The target is FabG, a 3-oxoacyl-[acyl-carrier-protein] reductase from Actinomycetes and an enzyme of bacterial fatty acid synthesis.

Target sequence: MSERFAGKIALVNAAAGAGIGAAVVRKLLNHGASVAISDRSATRLNQLATELTAIHGADRVLAQVADAGDENQVNEVFAAVEARFGRLDVLVNSVGLNQLSPFPDTPLDSWNLVLTTSLTAHFLHARAAWPLLLRSSAPAIVNVSSLASESPAPFGEVAYASAKAGVLGLTRALATEGAASGIRVNAVVPGLIWNERLTAGVAAEYVDDYRSKRWFDRDGEPDEVADLILFLASEESGNVNGQAVKVGA

Starting nanobody sequence: EVQLVESGGGLVQPGRSLTLSCAASGFTFSRSGMGWYRQAPGKQRELVAAIFRRSTDYADSVKGRFTISRDNAKNSIYLQMNSLRPEDTALYYCAKFLLTYDDDGVYETYYYWGQGTQVTVSS

Predicted structure:
């Protein structure tokens, strides 16, 4: 299965972090895909692009800096994908953002930021990707939700839990509309996933709540979520549509 | 409604000390992140010090000289500024933030600002 994604073109947003997006990108390239990567951080995205280009060649990597919640910047990402590759087979929406606040104190601007980055961004990418996905013989979208969608911690994540539950609704609705065109849309629902940039900085009680929900006595790894994402993006899951699959809880 | 009211600014000589205060209302103070920012003429607003629960963070330019503290009974934060220098001259703002968690890690996002209190360090 080393050429599992041979000839496939994928876009992964929020790709330059230490988490799920980067793991997906590396696995897609290792399995023969060409990738477009986006992230709001020009510095981290350029570092990743330089690394990936050195390993896989420049023809298989397109990097575009974008704020995933900005409609014009998202549209520019897909214009670049069209110009470079002329098609798209896989969209992975890994972008998300959480802010913890006691519910009565939650500013509307915080609610809007969390929803924009964690839900609206998925909608914007799916909508912009849709015409290119229609050109694919086996198009797939995989959205990254969160265990917060069904089992939120009681430490102020009302906006994030709402947004990530909305991702599940978006997934089902897109799967319903896309089925006639062969577009599959599924979600992954990760529990606590180790991230070297996040875990040390997150409040202990929040982390402990999510650790209490895991099946095994270890945190999830980005590679484990990425393996499930690749399965849902591949033709091996050809009759899996509209599903939300938990991993690590 | 969220209100942040700074006080304690003024004109001081180099090497002297000053204490800024920020009285806060309209939110759950003990569970909120708070910080001090400053803006010198012609420059962008910059972090001076932040406090969340008992964790503190300081700009490199003020470490060892400035101390942020919090009094939950008075819904107030303070900035003790020692060994003041002319380059500390600025309008000092109290701010309320939330922590943001994303692929970049953990960082502050500021939603509310006070009106500012002027600190001038001059001979």
């Amino acid at each position: 299965m080393s050429e599992r994604f041979a000839g496939k073109i994928a876009l992964v947003n929020a790709a330059a972090g230490a988490g799920i997006g980067a793991a997906v990108v590396r696995k897609l390239l290792n399995h023969g895909a060409s990738v477009a990567i986006s992230d709001r951080s020009a510095t981290r995205l350029n570092q990743l692009a330089t690394e990936l280009t050195a390993i896989h060649g420049a023809d298989r990597v397109l990097a575009q800096v974008a704020d995933a919640g900005d409609e014009n910047q998202v549209n520019e990402v897909f214009a670049a994908v069209e110009a470079r590759f002329g098609r798209l087979d896989v969209l992975v929406n890994s972008v998300g953002l959480n802010q913890l606040s006691p519910f009565p104190d939650t500013p509307l601007d915080s609610w809007n930021l969390v929803l924009t980055t964690s839900l609206t961004a998925h909608f914007l990418h799916a909508r912009a990707a849709w015409p290119l996905l229609l050109r694919s013989s086996a198009p797939a979208i995989v959205n990254v939700s969160s265990l917060a969608s069904e089992s939120p911690a009681p430490f102020g994540e009302v906006a994030y839990a709402s947004a990530k539950a909305g991702v599940l609704g978006l997934t089902r609705a897109l799967a319903t509309e896309g089925a006639a065109s062969g577009i599959r849309v599924n979600a992954v629902v990760p529990g606590l996933i180790w991230n070297e940039r996040l875990t040390a900085g997150v409040a202990a009680e929040y982390v402990d709540d999510y650790r209490s929900k895991r099946w095994f006595d270890r945190d999830g790894e980005p590679d484990e979520v990425a393996d499930l994402i690749l399965f849902l993006a591949s033709e091996e899951s050809g009759n899996v549509n509209g599903q939300a699959v938990k991993v690590g809880a | 409604e969220v209100q942040l009211v700074e006080s304690g600014g003024g004109l001081v000589q180099p090497g002297r000390s000053l204490t800024l205060s920020c009285a806060a209302s309209g939110f759950t103070f003990s569970r909120s992140g708070m910080g001090w920012y400053r803006q010198a003429p012609g420059k962008q607003r910059e972090l001076v010090a932040a406090i969340f629960r008992r964790s503190t963070d300081y700009a490199d330019s003020v470490k060892g000289r400035f101390t942020i503290s919090r009094d939950n009974a008075k819904n107030s934060i303070y900035l003790q500024m020692n060994s003041l220098r002319p380059e500390d001259t600025a309008l000092y703002y109290c701010a309320k933030f939330l922590l943001t968690y994303d692929d970049d890690g953990v960082y502050e996002t500021y939603y509310y600002w006070g009106q500012g209190t002027q600190v001038t360090v001059s001979s």

The site centres on target residues Leu97 to Pro102, which include a short strand, and on nearby Asp105 and Pro107. It also takes in the basic Arg40 and Arg44, a loop bearing Phe155, and a stretch from Leu198 to Tyr206. Numbering is sequential along each chain and follows no antibody scheme. All structures and outcomes described here are computed predictions, unverified by experiment. Each step mutates the running best, initially the starting nanobody.

The first step changes Asp103 to Leu, Val106 to His and Tyr112 to Val in CDR3. Asp103 lies near the target's like-charged Asp39, Val106 rests on its Leu198 and Gly201, and Tyr112 covers its Pro107. This variant is predicted to bind far more weakly than the running best. It cannot be placed reliably on the target, but losing two packing contacts may outweigh any relief of charge repulsion.

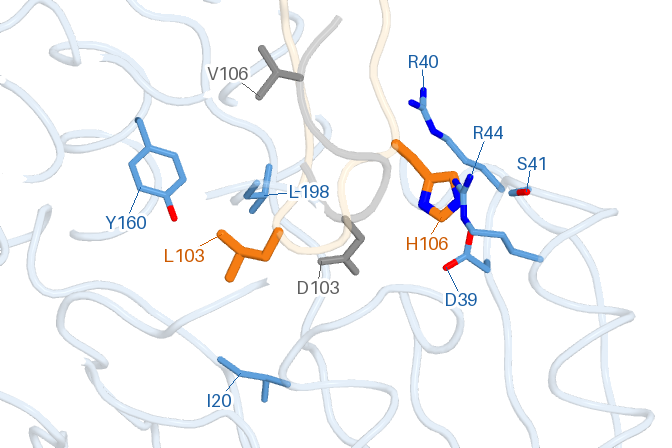
Asp103 to Leu and Val106 to His, overlaid on the earlier pose, with old side chains gray, new ones orange and target residues, including Asp39 and Leu198, blue. Throughout, dashed lines are the polar contacts of just the one model drawn; the discussion ignores those that don't recur across predictions.

Next, Arg31 to Asn in CDR1 accompanies Leu98 to Phe in CDR3. Arg31 grazes target Pro102, while Leu98 lies against target Ser101 and Pro107. The predicted call is no real difference. The phenyl ring additionally reaches target Gln99 and Ser110, but binder Tyr111 releases Gln99 and binder Asp104 loses its salt bridge to target Arg40, so gains and losses plausibly cancel.

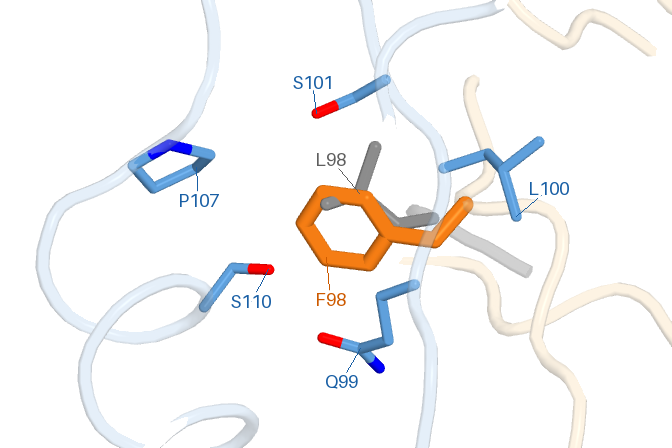
Leu98 to Phe beside target Gln99, Ser101, Pro107 and Ser110.

Thr100 to Glu and Asp102 to His alter two CDR3 residues that touch target Leu97. Thr100 also hydrogen-bonds to target Gln99, and Asp102 pairs with target Arg40. Modelled binding trails far behind that of the running best. No dependable pose emerges; glutamate may be too long for threonine's place, and histidine lacks the negative charge that suits arginine.

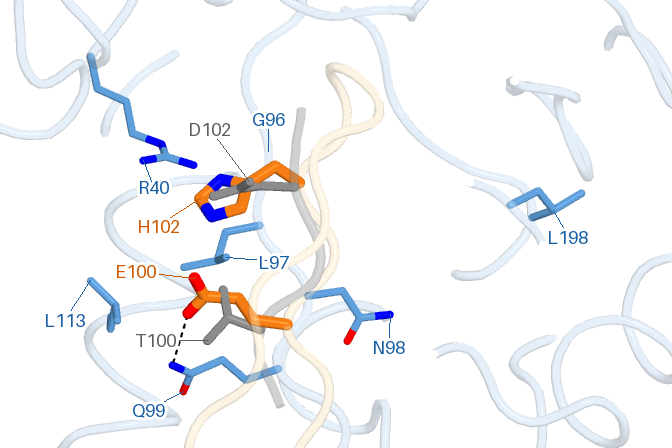
Thr100 to Glu and Asp102 to His near target Arg40, Leu97 and Gln99.

Asp104 to Trp replaces a CDR3 carboxylate that bridges to target Arg40 and Arg44 but sits close to target Asp39. In this binder, the mutation has no appreciable effect on predicted binding. The indole lies against target Gly17 and Arg44, and binder Asp103 gains a backbone hydrogen bond with target Ala18, apparently compensating for the lost salt bridges.

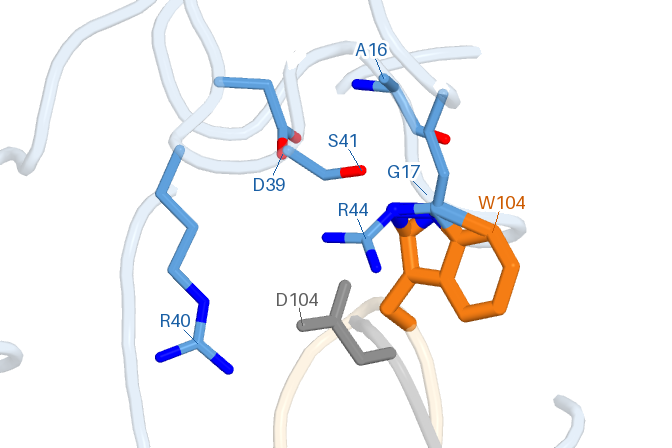
Asp104 to Trp among target Gly17, Asp39, Arg40 and Arg44.

Arg31 to Trp and Leu98 to Tyr revisit the residues that respectively skim target Pro102 and contact target Ser101 and Pro107. The variant is expected to bind more weakly than the running best. Trp31 spreads over target Pro102, Phe155 and Gly156, and Tyr98 adds target Gln99, which binder Tyr111 again gives up. Either ring could fit awkwardly, though the contacts do not show why.

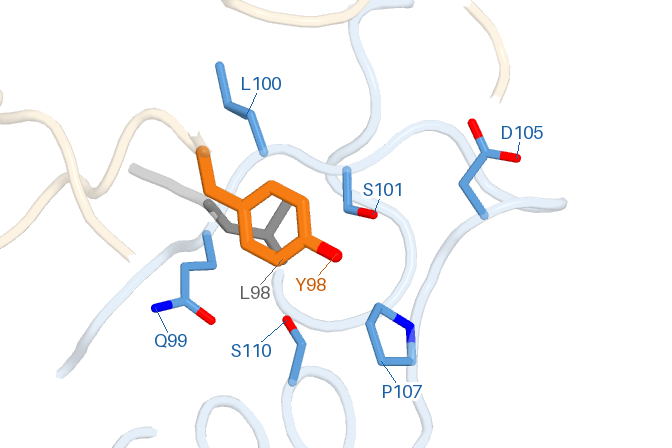
Leu98 to Tyr with target Gln99, Ser101 and Pro107.

Another step combines Phe27 to His in CDR1 with Val106 to Ser and Tyr112 to Val. Phe27 only brushes target Asp105, whereas Val106 meets target Leu198 and Gly201, and Tyr112 meets target Pro107. The computed verdict is far worse, with no trustworthy pose. As in the first step, position 106 turns polar and position 112 loses its ring, suggesting that at least one of these nonpolar contacts matters.

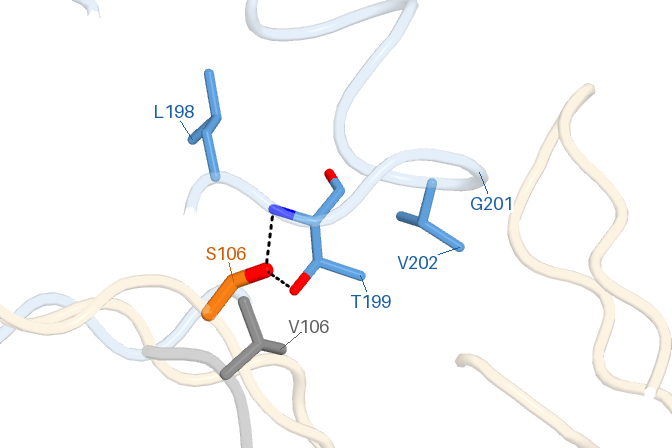
Val106 to Ser by target Leu198, Gly201 and Val202.

Leu98 to Ile and Thr109 to Ser both fall in CDR3, where the leucine contacts target Ser101 and Pro107 and the threonine just reaches target Gln99. Predicted binding surpasses that of the running best, and both mutations are carried forward. Ile98 adds target Gln99 and Leu100, while Ser109 stays peripheral. In CDR2, Phe52 gains target Leu100, Arg54 meets target Glu205, and Arg53 trades its Glu205 salt bridge for a hydrogen bond to the backbone of target Pro154. Binder Tyr107 and Tyr111 lose hydrogen bonds. The β-branched isoleucine may seat better along the strand, but neither mutation is tested alone.

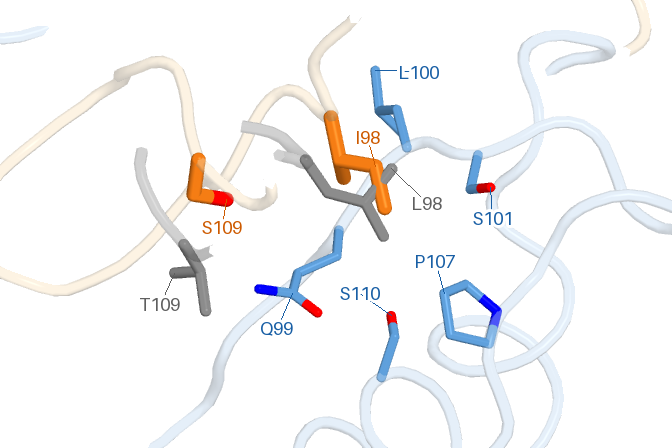
Leu98 to Ile and Thr109 to Ser alongside target Gln99, Leu100, Ser101 and Pro107.

Ile98 to Pro, Asp102 to Glu and Asp104 to Ser follow. Ile98 lies along target Gln99 to Ser101 and Pro107; both aspartates pair with target Arg40, and Asp104 also with target Arg44. Together, the mutations severely impair predicted binding and leave the pose uncertain. Proline may distort CDR3, while lengthening one acid and removing the other could upset the charge pairing.

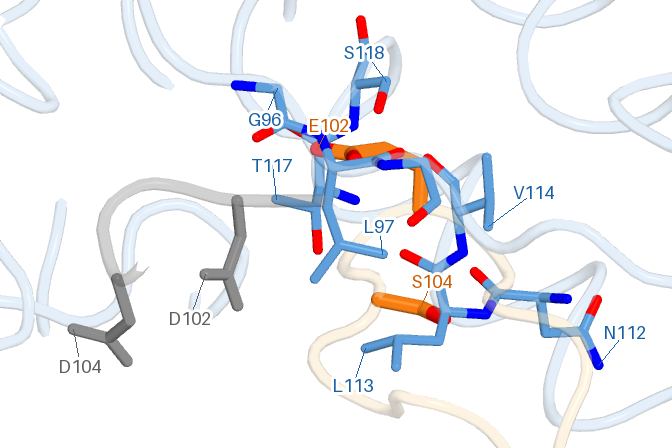
Asp104 to Ser and Asp102 to Glu, overlaid on the earlier pose, with target Gly96, Leu97, Asn98 and Leu113.

Tyr101 to Ile changes a CDR3 residue that shares a backbone hydrogen bond with target Asn98 and leans on target Tyr206. The variant is predicted to bind more strongly, and it becomes the running best. Ile101 keeps both interactions and also contacts target Leu100. This mutation acts alone, and a compact, branched hydrocarbon probably fits between these hydrophobic side chains better than a phenol does.

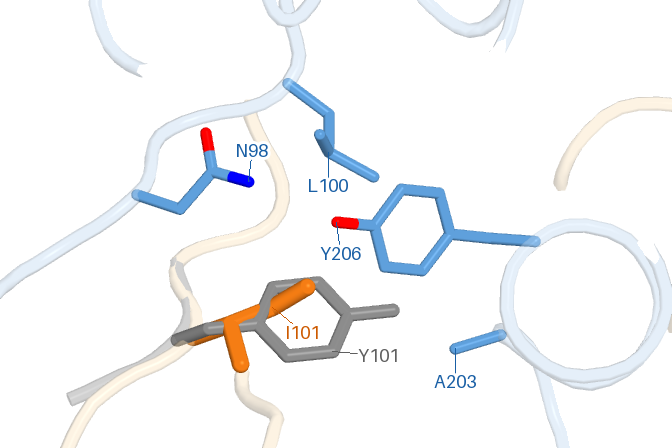
Tyr101 to Ile amid target Asn98, Leu100, Ala203 and Tyr206.

Arg31 to Gly, Arg54 to Ser and Ile98 to Phe span all three CDRs. Arg31 now contacts target Pro102 and Pro154, Arg54 forms a salt bridge with target Glu205, and Ile98 touches target Gln99, Ser101 and Pro107. The prediction is essentially no change. Gly31 makes little contact, but Ser54 hydrogen-bonds to Glu205, Phe98 adds target Leu100, and binder Ser109 bonds to Gln99, perhaps offsetting the missing arginines.

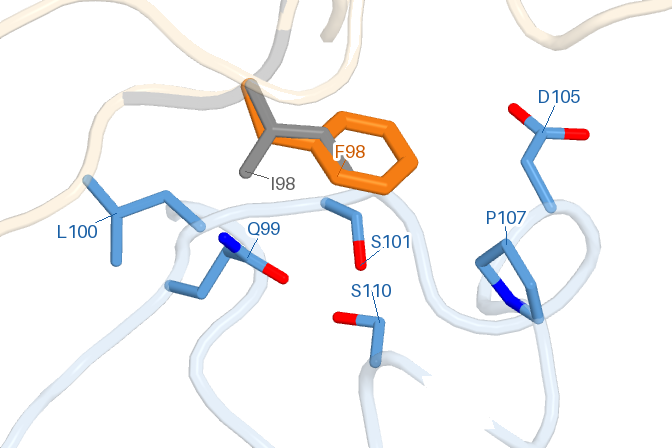
Ile98 to Phe next to target Gln99, Leu100, Ser101 and Pro107.

Ile98 to Phe is then paired with Ser109 to Ile. The isoleucine being replaced rests on target Gln99, Ser101 and Pro107, while the serine scarcely meets Gln99. Computed binding falls far short of the running best, and no reliable pose is found. Since Phe98 is tolerated in other combinations, suspicion falls on the larger, nonpolar residue at 109, or on the pairing.

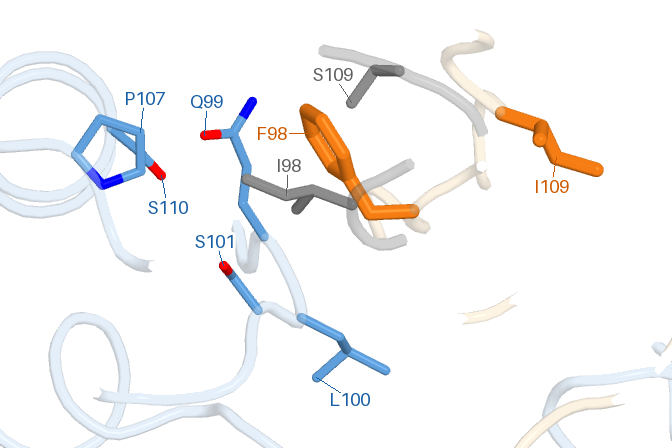
Ile98 to Phe and Ser109 to Ile with target Gln99, Pro107 and Ser110.

Ser32 to Asn in CDR1 and Thr56 to Glu in CDR2 affect the rim, where Ser32 lightly touches target Pro102 and Asp105, and Thr56 target Val202. Introduced together, they impair modelled binding. Asn32 settles against Pro102 and hydrogen-bonds to Asp105, but binder Thr28 loses its contact with that proline. Glu56 gains no partner, so its charge near a nonpolar surface may also carry a cost.

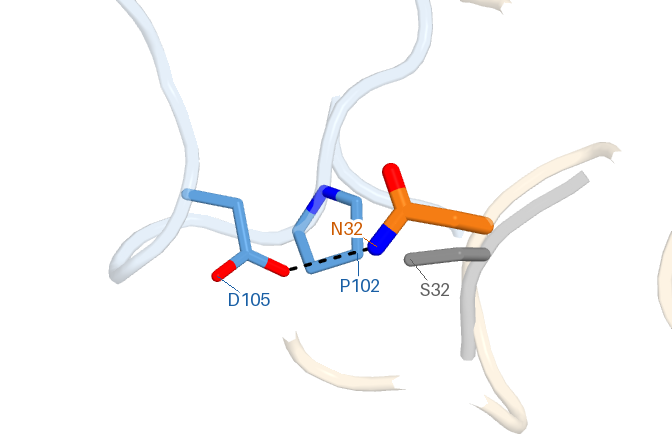
Ser32 to Asn beside target Pro102 and Asp105.

The next step makes Gly33 to Ala in CDR1, Arg53 to Tyr in CDR2 and Tyr111 to Ile in CDR3. Only Arg53 has steady partners at this stage, namely target Pro154, Phe155 and Glu205. The variant is expected to bind more strongly than the running best, and all three mutations are kept. Tyr53 lies against Phe155, and binder Ala50 gains target Val202, although binder Val106 leaves target Ala203. Aromatic packing is a plausible benefit, but Ala33 and Ile111, which make no lasting contact, could contribute by shaping the loops.

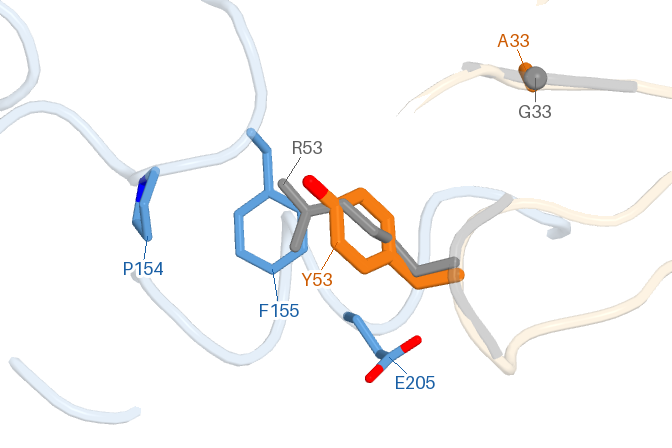
Arg53 to Tyr and Gly33 to Ala with target Pro154, Phe155 and Glu205.

Arg54 to Lys alters a CDR2 residue that holds target Glu205 through a salt bridge and a backbone hydrogen bond. The predicted call is a tie, so arginine stays. Lysine retains only the backbone bond, while binder Ser55 gains a hydrogen bond to Glu205. As the earlier serine also suggests, this salt bridge seems replaceable.

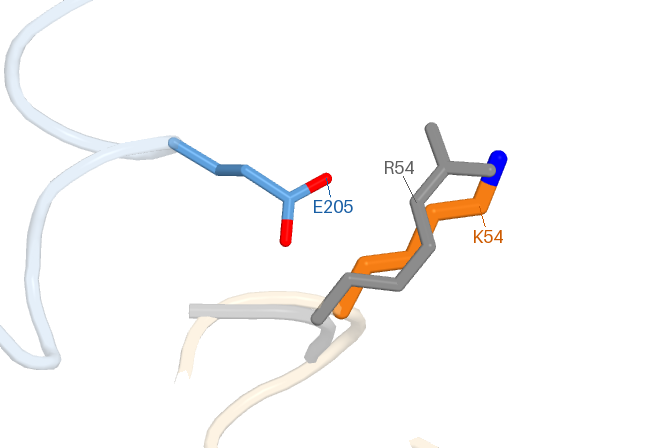
Arg54 to Lys at target Glu205.

Arg54 to Lys is also combined with Ile98 to Phe and Ser109 to Pro. Arg54 pairs with target Glu205, Ile98 sits on target Gln99, Ser101 and Pro107, and Ser109 grazes Gln99. Predicted binding lags far behind that of the running best. Lys54 lacks the salt bridge, Phe98 misses Gln99, and binder Asp103 loses both its backbone hydrogen bond to target Arg197 and its proximity to target Asp39. With the other two mutations tolerated elsewhere, proline may be reshaping CDR3.

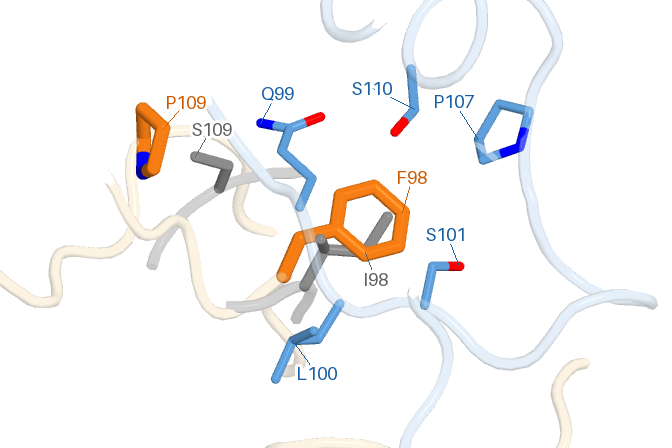
Ile98 to Phe and Ser109 to Pro near target Gln99, Ser101 and Pro107.

The best design overall carries Gly33 to Ala, Arg53 to Tyr, Leu98 to Ile, Tyr101 to Ile, Thr109 to Ser and Tyr111 to Ile. It is predicted to bind far better than the starting nanobody, with a confidently modelled interface.

Final sequence: EVQLVESGGGLVQPGRSLTLSCAASGFTFSRSAMGWYRQAPGKQRELVAAIFYRSTDYADSVKGRFTISRDNAKNSIYLQMNSLRPEDTALYYCAKFILTIDDDGVYESYIYWGQGTQVTVSS

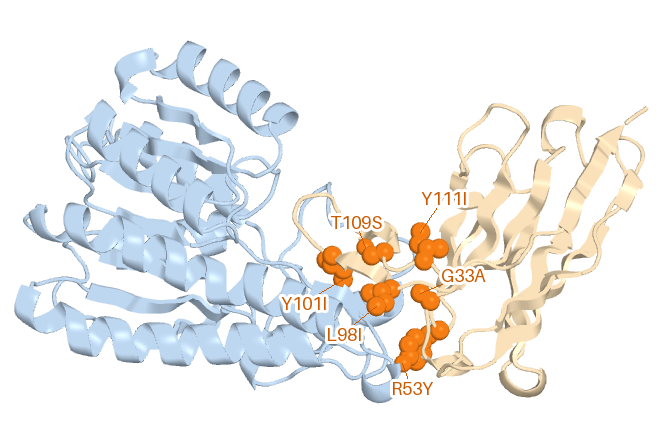
The whole final complex, with the target pale blue, the binder pale orange and side chains that differ from the start as orange spheres.

The predictions favor a binder whose CDR3 pairs with the target strand, with the backbones of binder residues 99 and 101 bonding to target Leu100 and Asn98. Isoleucine at 101 is the most clearly supported side-chain choice. Around it, the favored design has a hydrophobic residue at 98, threonine at 100 for target Gln99, and aspartates at 102 and 104 facing the target's arginines, although tryptophan can serve at 104. Outside CDR3, binder Thr28 hydrogen-bonds to target Asp105, aromatics at 52 and 53 meet target Phe155, and residues 54 and 55 hold target Glu205 without apparent need for a salt bridge.

The predictions disfavor variants with proline at binder position 98, isoleucine or proline at 109, joint replacement of Thr100 and Asp102, or a polar residue at 106 together with loss of Tyr112. Less severely, they disfavor Trp31 with Tyr98 and Asn32 with Glu56. These warnings all come from combined mutations, and the latter pairs show that added contacts need not improve predicted binding.